# Mutating a Minibinder Against Ribosome-Recycling Factor

Our target is ribosome-recycling factor from a candidate-phyla bacterium.

Target sequence: MVTQVVSAADGRMDKAIEHLKDELNSLRTGRAQTSMVENIMVEQWGQQTPLKAVATITTPDAQTITISPWDKNLVAVIEKTIREDQALGLNPASDGNAVRLNVPPMTEERRRQIVKELGNKVEQCNISLRNIRHDVLNEVKKLEKDKQATQDDMKFAEQSLNKKIDQYKQKITDIAKAKEAELMTV

Starting binder: SMEELVKEYLRLVEEIAKLIKDPEVRKNFYRIIMHALRKIIKKGDEEELRDNIEGLKEILKILEEEAKQ

Predicted structure:
Amino acid sequence: MVTQVVSAADGRMDKAIEHLKDELNSLRTGRAQTSMVENIMVEQWGQQTPLKAVATITTPDAQTITISPWDKNLVAVIEKTIREDQALGLNPASDGNAVRLNVPPMTEERRRQIVKELGNKVEQCNISLRNIRHDVLNEVKKLEKDKQATQDDMKFAEQSLNKKIDQYKQKITDIAKAKEAELMTV
Amino acid sequence: SMEELVKEYLRLVEEIAKLIKDPEVRKNFYRIIMHALRKIIKKGDEEELRDNIEGLKEILKILEEEAKQ
Repeated sequence: MVTQVVSAADGRMDKAIEHLKDELNSLRTGRAQTSMVENIMVEQWGQQTPLKAVATITTPDAQTITISPWDKNLVAVIEKTIREDQALGLNPASDGNAVRLNVPPMTEERRRQIVKELGNKVEQCNISLRNIRHDVLNEVKKLEKDKQATQDDMKFAEQSLNKKIDQYKQKITDIAKAKEAELMTV
Repeated sequence: SMEELVKEYLRLVEEIAKLIKDPEVRKNFYRIIMHALRKIIKKGDEEELRDNIEGLKEILKILEEEAKQ
């Protein structure tokens, strides 16, 4: 009973970690990477097709992404798709054969803003863990009140849950440290 | 001549296809390229075919440079 309630928290905590990873992946590092664009969907013959399947994508230098479509008739649709992608926020240029993206280098102001955003996302993840802990402890308290668990069961459950929280907090720290290291190498 | 241009186009297609590792990307490459060729042949537009040949040469150059890394 009590062990089931505590172990069910793993799924919720795992989802919180995955959400954090997704949010950190959206933070830009100021370095051109093919992964920034390769999964953007482009319409081809009535189907949505990832960009990597209709073009070769390269990074000729640290600030440039070049997209060279197999068929140069796709240049216009690719340019439009990228220009309209507000999350990407890059202004494409084309020469009729290829689309070129200039990735601005990271300024000190930009770096400080990204570090602040990183800290906010980490804190929101920590808040999610605290909410999960609160909900689980309330469930355990109800089981004890209903005589389905002893006070010793509650004490063990709280200790086990606190160990889980500490483990997940360490995971958050490791994820944040890896992202900070990525930001410092640009 | 149109025949000579088509032969060169197909030669470039095969060279590029050898450098595409992902079978699904290679399959989609063939679909796009052959559709484009059929449209050009139907129009009889040799200048358009020459332009497309130059585009394929540029793609081949890019892929050959990546293979060296």

Every structure and every effect on binding here is computed, a reasonable guess from a prediction model rather than a measured result.

## V25P

Our first reference is the starting design. Trial 1 makes the mutation V25P, in the binder's second helix, and the result is expected to be a much weaker binder. In the reference, V25 rests against the target's A53, one small oily side chain on another. With proline, the model no longer settles on a confident placement. A likely reason is that proline fits poorly inside a helix, where it cannot supply the usual backbone hydrogen bond. The reference stays.

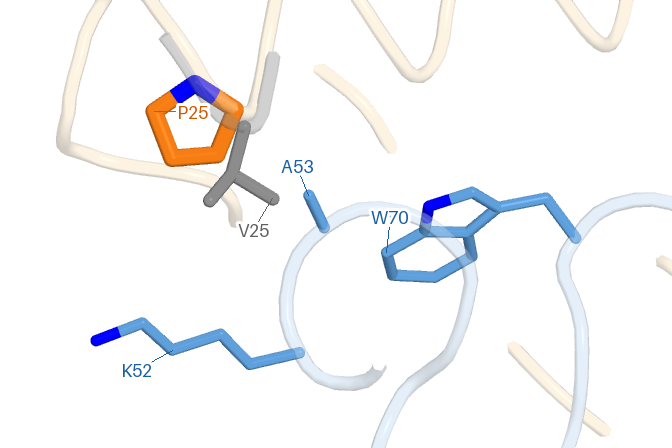
V25P, with the old side chain in gray, the new one in orange and the target's K52, A53 and W70 in blue, the variant laid onto the earlier design's pose. Throughout, dashed lines are the polar contacts of just the one model drawn; the discussion ignores those that don't recur across predictions.

## L56V + I62F

Trial 2 changes two positions in the binder's third helix, L56V and I62F. Together they are predicted to bind far more weakly than the reference. Before the change, both side chains make only light contact: L56 with the target's W70, I62 with its T56, T58 and S68. Afterwards neither has a dependable position. One mutation trims an oily side chain and the other enlarges one, so a poorer fit is plausible, but the pair doesn't tell us which matters. Neither is kept.

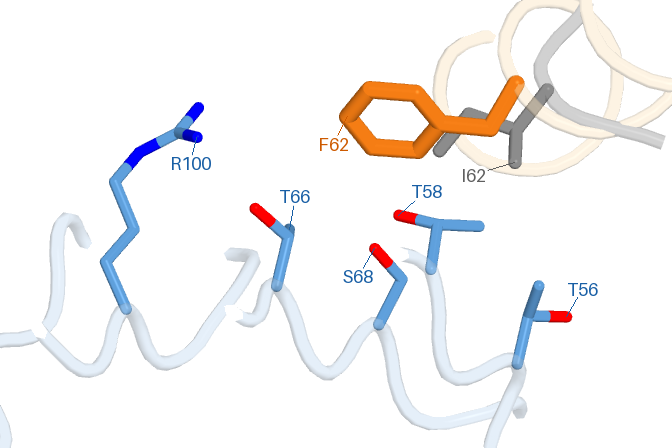
I62F, with the target's T56, T58, T66, S68 and R100.

## F29H + R31E

In trial 3 the mutations are F29H and R31E, both in helix 2. Again the model expects a much weaker binder than the reference. F29 starts out against the target's W70, and R31 lies along W45. The double mutant has no trustworthy pose, so we can't say what replaces those contacts. Histidine is more polar than phenylalanine, and glutamate reverses arginine's charge; either could hurt beside a tryptophan, and the trial can't separate them. The reference is unchanged.

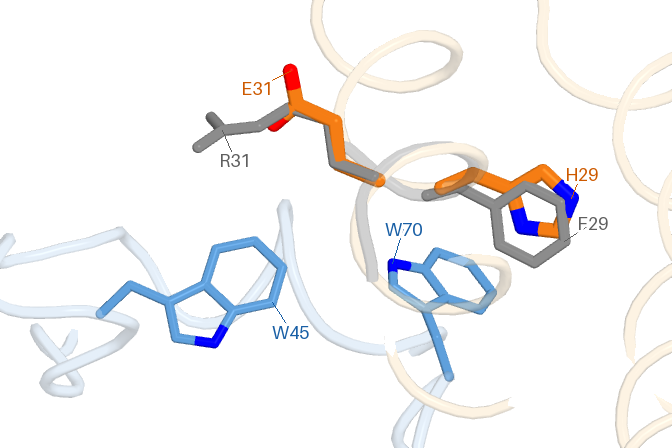
F29H and R31E, with the target's W45 and W70, the variant laid onto the earlier design's pose.

## L63A

Trial 4 is a single mutation in helix 3, L63A. Compared with the reference, it is expected to be a much weaker binder. That is surprising from the contacts alone, because L63 only grazes the target's T56. Alanine removes most of an oily side chain, and the confident pose goes with it. The slight contact with T56 doesn't explain so large a loss. We go on with L63 in place.

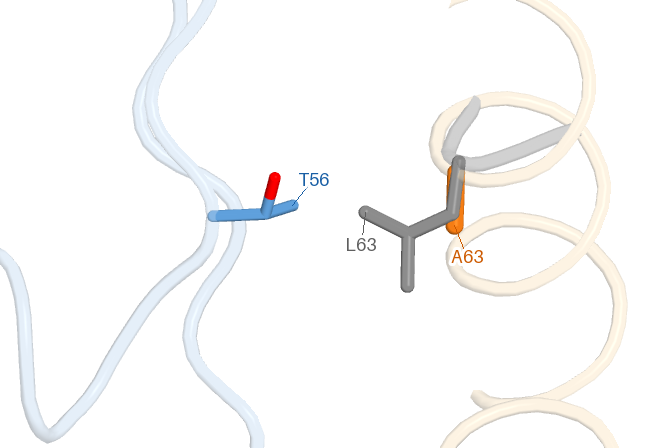
L63A, with the target's T56, the variant laid onto the earlier design's pose.

## I33A + I59V

Trial 5 shortens two isoleucines, I33A in helix 2 and I59V in helix 3. The prediction is a weaker binder than the reference. In the reference, both isoleucines press against the target's W70; in the variant, neither contact can be read with confidence. Less oily surface against a large aromatic ring is a reasonable explanation, though the two mutations share the responsibility. Both isoleucines remain in the reference.

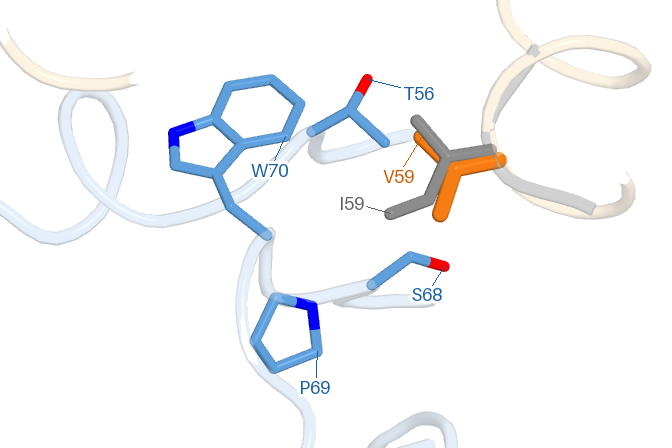
I59V, with the target's T56, S68, P69 and W70, the variant laid onto the earlier design's pose.

## I32V + I59V

Trial 6 pairs I59V with a different neighbor, I32V in helix 2. This combination is expected to be a much weaker binder than the reference. I32 begins among the target's V54, W70 and D71, while I59 sits on W70. Each mutation removes just one carbon, yet the model loses its confident pose. Slightly looser packing may be the cause, but I59V has now appeared only in pairs, so its own effect remains unknown. Neither mutation is carried forward.

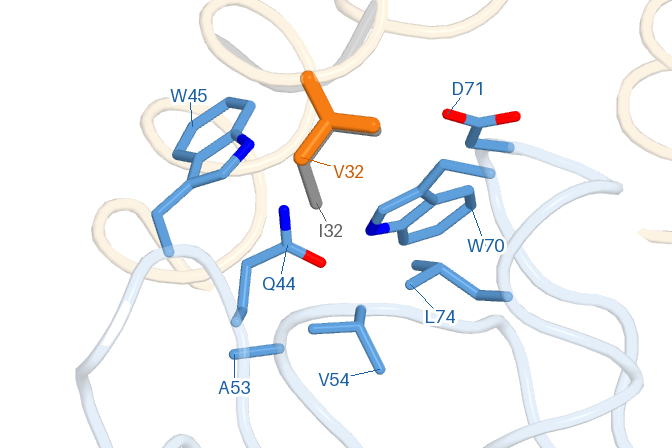
I32V, with the target's Q44, W45, A53, V54, W70, D71 and L74, the variant laid onto the earlier design's pose.

## N52Q

In trial 7, N52Q lengthens a polar side chain in helix 3. It is expected to be a stronger binder than the reference. N52 has only a glancing contact with the target's K72, whereas Q52 forms a hydrogen bond with D71. Nearby, the binder's E48 also gains a hydrogen bond, to the target's N73. Glutamine keeps the same amide group but is one carbon longer, which probably helps it reach D71. The new reference carries N52Q.

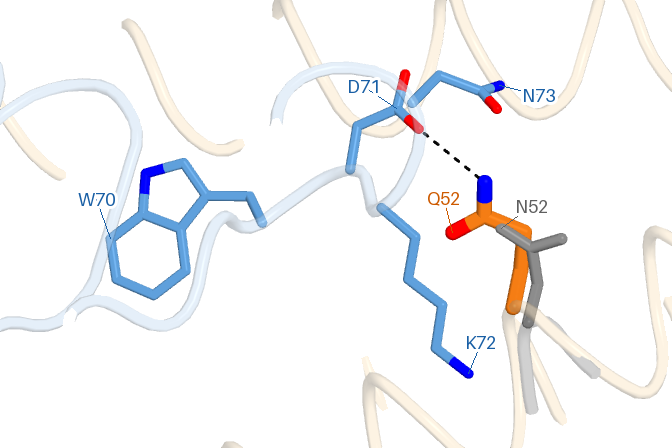
N52Q, with the target's W70, D71, K72 and N73.

## I20M + R31Y

Trial 8 combines I20M, in a binder loop, with R31Y in helix 2. Against the new reference, the pair is predicted to be a much weaker binder. I20 normally covers part of the target's W70 and R31 part of W45; the variant gives no reliable view of either. Tyrosine can still stack on an aromatic ring but lacks arginine's positive charge, so that loss may contribute. Because I20 changes too, this is only a suspicion. The reference keeps I20 and R31.

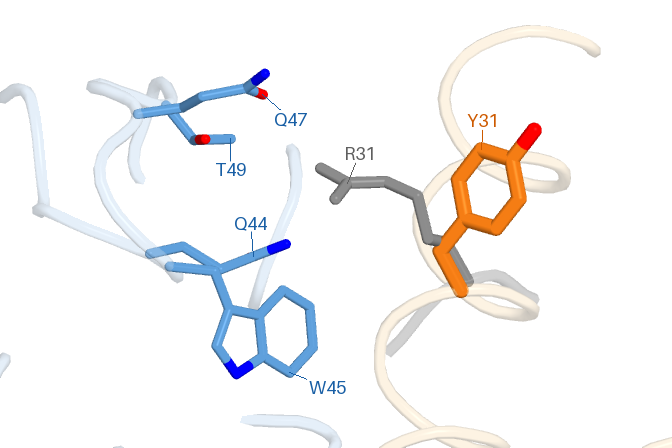
R31Y, with the target's Q44, W45, Q47 and T49.

## V25Q

Trial 9 returns to position 25 with V25Q. The model expects a weaker binder than the reference. This time there is a pose to examine: V25's contact with A53 gives way to a hydrogen bond from the Q25 side chain to the backbone of the target's K52. E66 also gains contact with T58. On the other side, N28 loses its hydrogen bond to the backbone of A53, and I32 loses L74. A polar side chain probably suits this oily spot less well, and the new hydrogen bond doesn't make up for it. V25 stays.

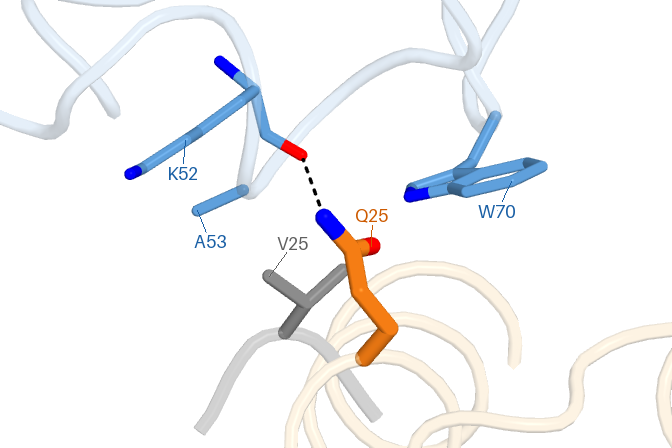
V25Q, with the target's K52, A53 and W70.

## V6T + K39R

Trial 10 makes V6T in helix 1 and K39R near the end of helix 2. Together they are expected to be a stronger binder than the reference. Position 6 has no lasting target contact before or after. K39 has none either, but R39 forms a salt bridge with the target's D71. There is a cost, as H35 loses a hydrogen bond to W45. Lysine is positive too, so charge alone isn't the difference; arginine's broader charged group may engage D71 more easily. V6T can't be ruled out as a contributor, and both mutations enter the reference.

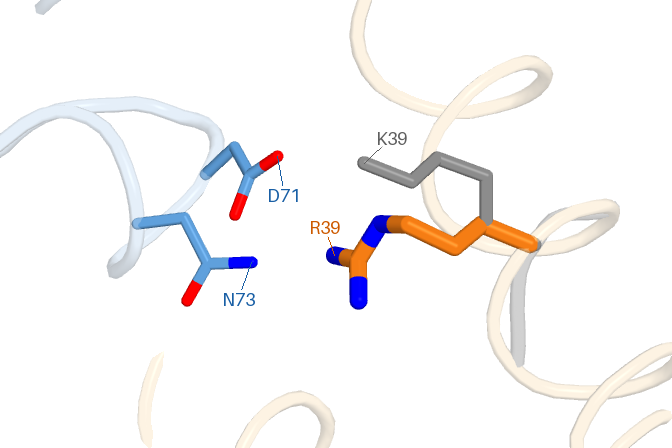
K39R, with the target's D71 and N73.

## A36K

Trial 11 puts a second long, positive side chain near D71 with A36K, also in helix 2. The outcome is a much weaker predicted binder than the reference. A36 merely brushes D71, while K36 packs against it and forms a salt bridge. Yet Q52 loses its hydrogen bond to the same aspartate, and I32 loses its contacts with the target's W45 and L74. The likely reason is size: lysine seems to gain its contact by disturbing its neighbors. Alanine remains.

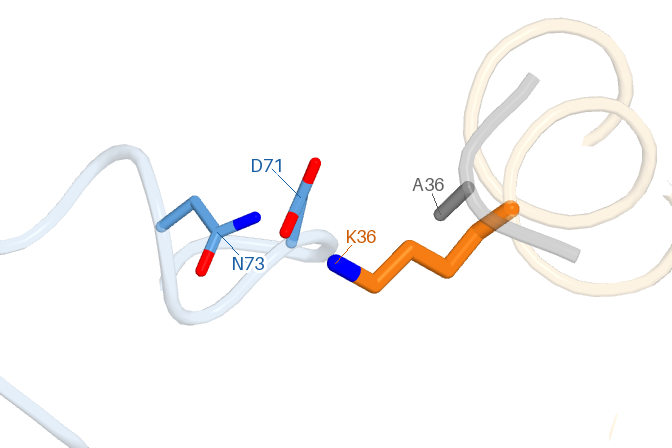
A36K, with the target's D71 and N73.

## N28W + D51Q

In trial 12 we have N28W in helix 2 and D51Q in helix 3. The double mutant is expected to be a stronger binder than the reference. N28 gives up a hydrogen bond to the backbone of A53, but W28 spreads across the target's Q44, W45, Q47, T49 and A53. D51 had a salt bridge with K72 and a hydrogen bond from its own backbone to that residue; Q51 holds no steady contact. Elsewhere, A36 now packs on D71 and Q52 on K72. Tryptophan's large aromatic surface plausibly outweighs the losses, though the trial doesn't isolate it. Both mutations join the reference.

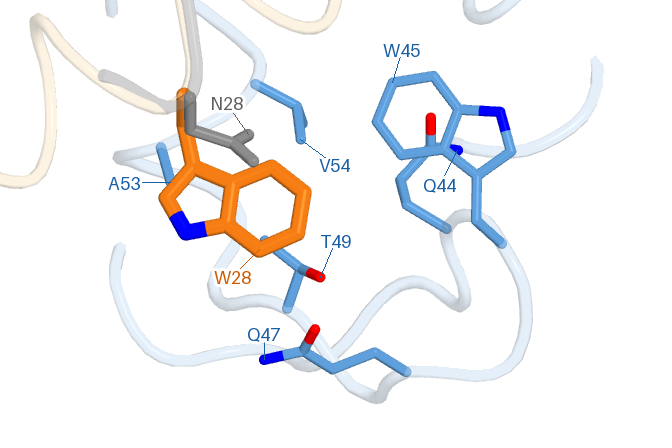
N28W, with the target's Q44, W45, Q47, T49, A53 and V54.

## F29M

Trial 13 revisits position 29 with F29M. Its predicted binding is about the same as the reference's. M29 still packs on W70, as F29 does, and I59 picks up a contact with S68. Methionine is also large and oily, which probably explains why the swap is tolerated. With no clear gain, F29 stays in the reference.

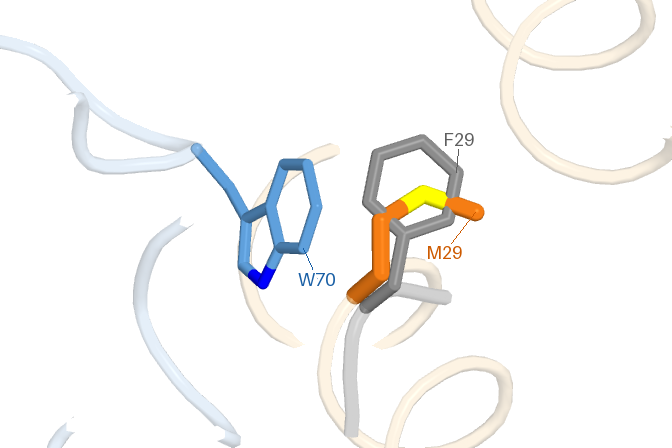
F29M, with the target's W70.

## F29M + E58K

Trial 14 repeats F29M and adds E58K in helix 3. Once more, binding is expected to match the reference closely. M29 keeps W70, and K58 lightly touches N97, where E58 had no steady contact. I59 gains S68, while V25 loses A53. The charge reversal at 58 probably matters little because that side chain has so little to do with the target. Neither mutation is adopted.

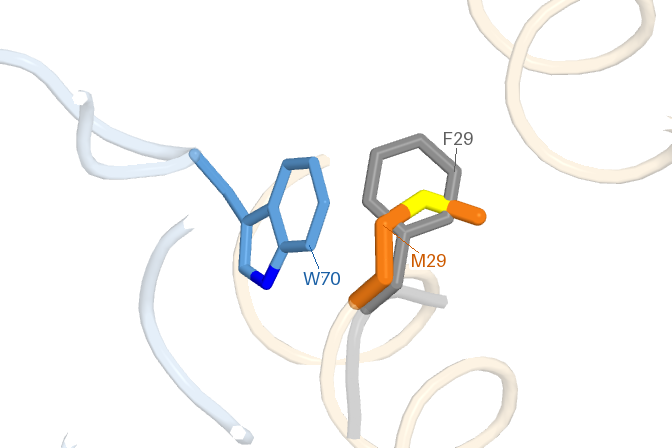
F29M, from the variant that also carries E58K, with the target's W70.

## I41V

Trial 15 trims one carbon from helix 2 with I41V. The model sees a binder about as strong as the reference. Neither isoleucine nor valine has a steady target contact here, which fits the flat result. I41 stays.

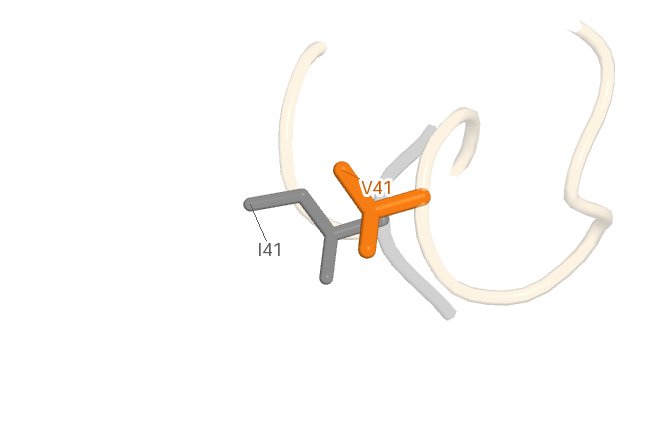
I41V, with no target residue close enough to be drawn.

## E48D

Trial 16 shortens an acidic side chain in helix 3, E48D. Predicted strength is roughly level with the reference. Both versions touch the target's N73 only lightly, and both are negative. R39 gains contact with N73 and I59 with S68, but these additions bring no clear benefit. The reference retains E48.

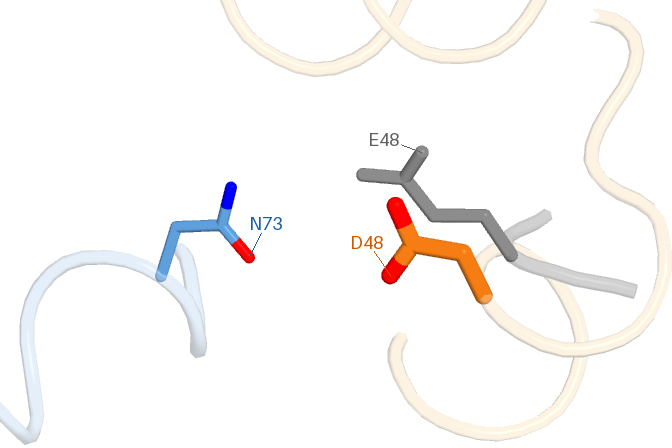
E48D, with the target's N73.

## E66D

Trial 17 makes the same kind of change farther along helix 3, E66D. Relative to the reference, little change in binding is expected. E66 lightly touches the target's I57 and T58; the shorter D66 reaches only T58. Losing so slight a contact, with the charge preserved, seems to cost little. E66 remains.

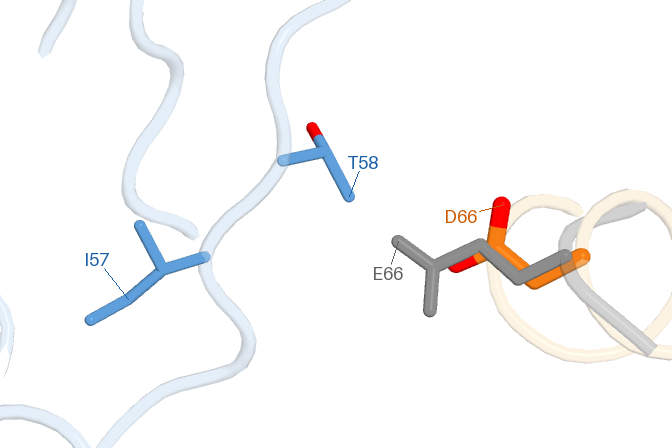
E66D, with the target's I57 and T58.

## E65K

Trial 18 reverses a charge in helix 3 with E65K. It is predicted to bind about as well as the reference. Neither side chain has a steady target contact, so the swap probably has little to act on. The reference is not updated.

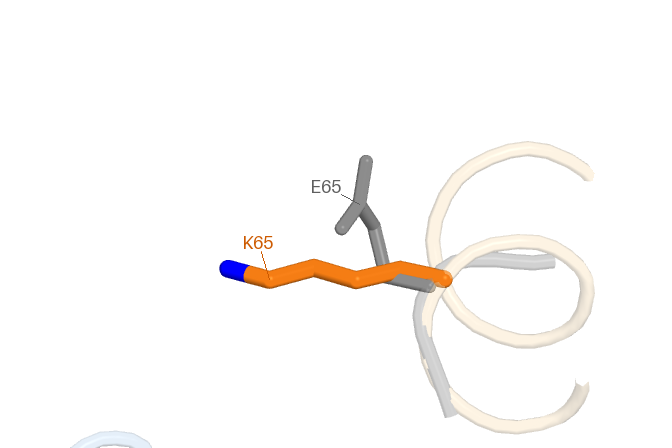
E65K, with no target residue close enough to be drawn.

## The Final Design

The best design overall is the one from trial 12, carrying V6T, N28W, K39R, D51Q and N52Q. It is expected to be a much stronger binder than the starting design.

Final binder: SMEELTKEYLRLVEEIAKLIKDPEVRKWFYRIIMHALRRIIKKGDEEELRQQIEGLKEILKILEEEAKQ

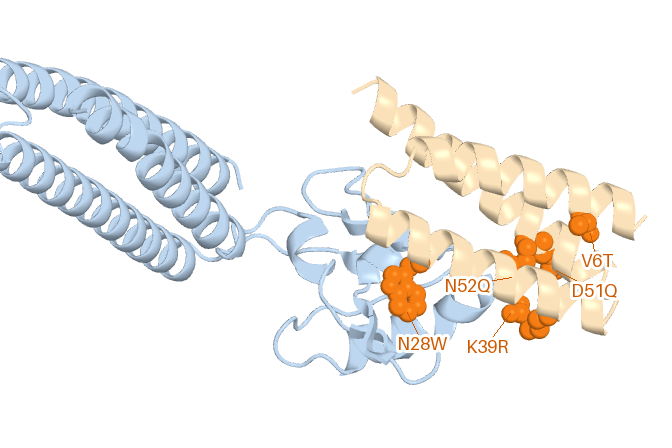
The whole final complex, with the target in pale blue, the binder in pale orange and the side chains that differ from the start as orange spheres.

## What This Target Wants From a Binder

The predictions favor an oily patch around the target's W70, built from I20, F29, I32, I33 and I59. Position 29 accepts methionine as well as phenylalanine. The cases for keeping the isoleucines rest on paired mutations, so they are less certain.

Beside A53, position 25 favors a small oily side chain; proline and glutamine are both predicted to do worse. Position 28 seems to suit a broad aromatic that covers A53 and the strand residues Q44, Q47 and T49, although W28 arrived together with D51Q. Near W45, a positive side chain at 31 looks preferable, again on evidence from pairs.

Around D71, the predictions favor glutamine at 52 and, with V6T's share unresolved, arginine at 39. Position 36 should stay small: a lysine there makes its own salt bridge yet is expected to weaken the whole. L63 also looks worth keeping, for reasons its contacts don't show.

Positions 41, 48, 58, 65 and 66 tolerate the changes tried, so they offer freedom rather than obvious gains. Above all, a new contact is best judged by what its neighbors lose.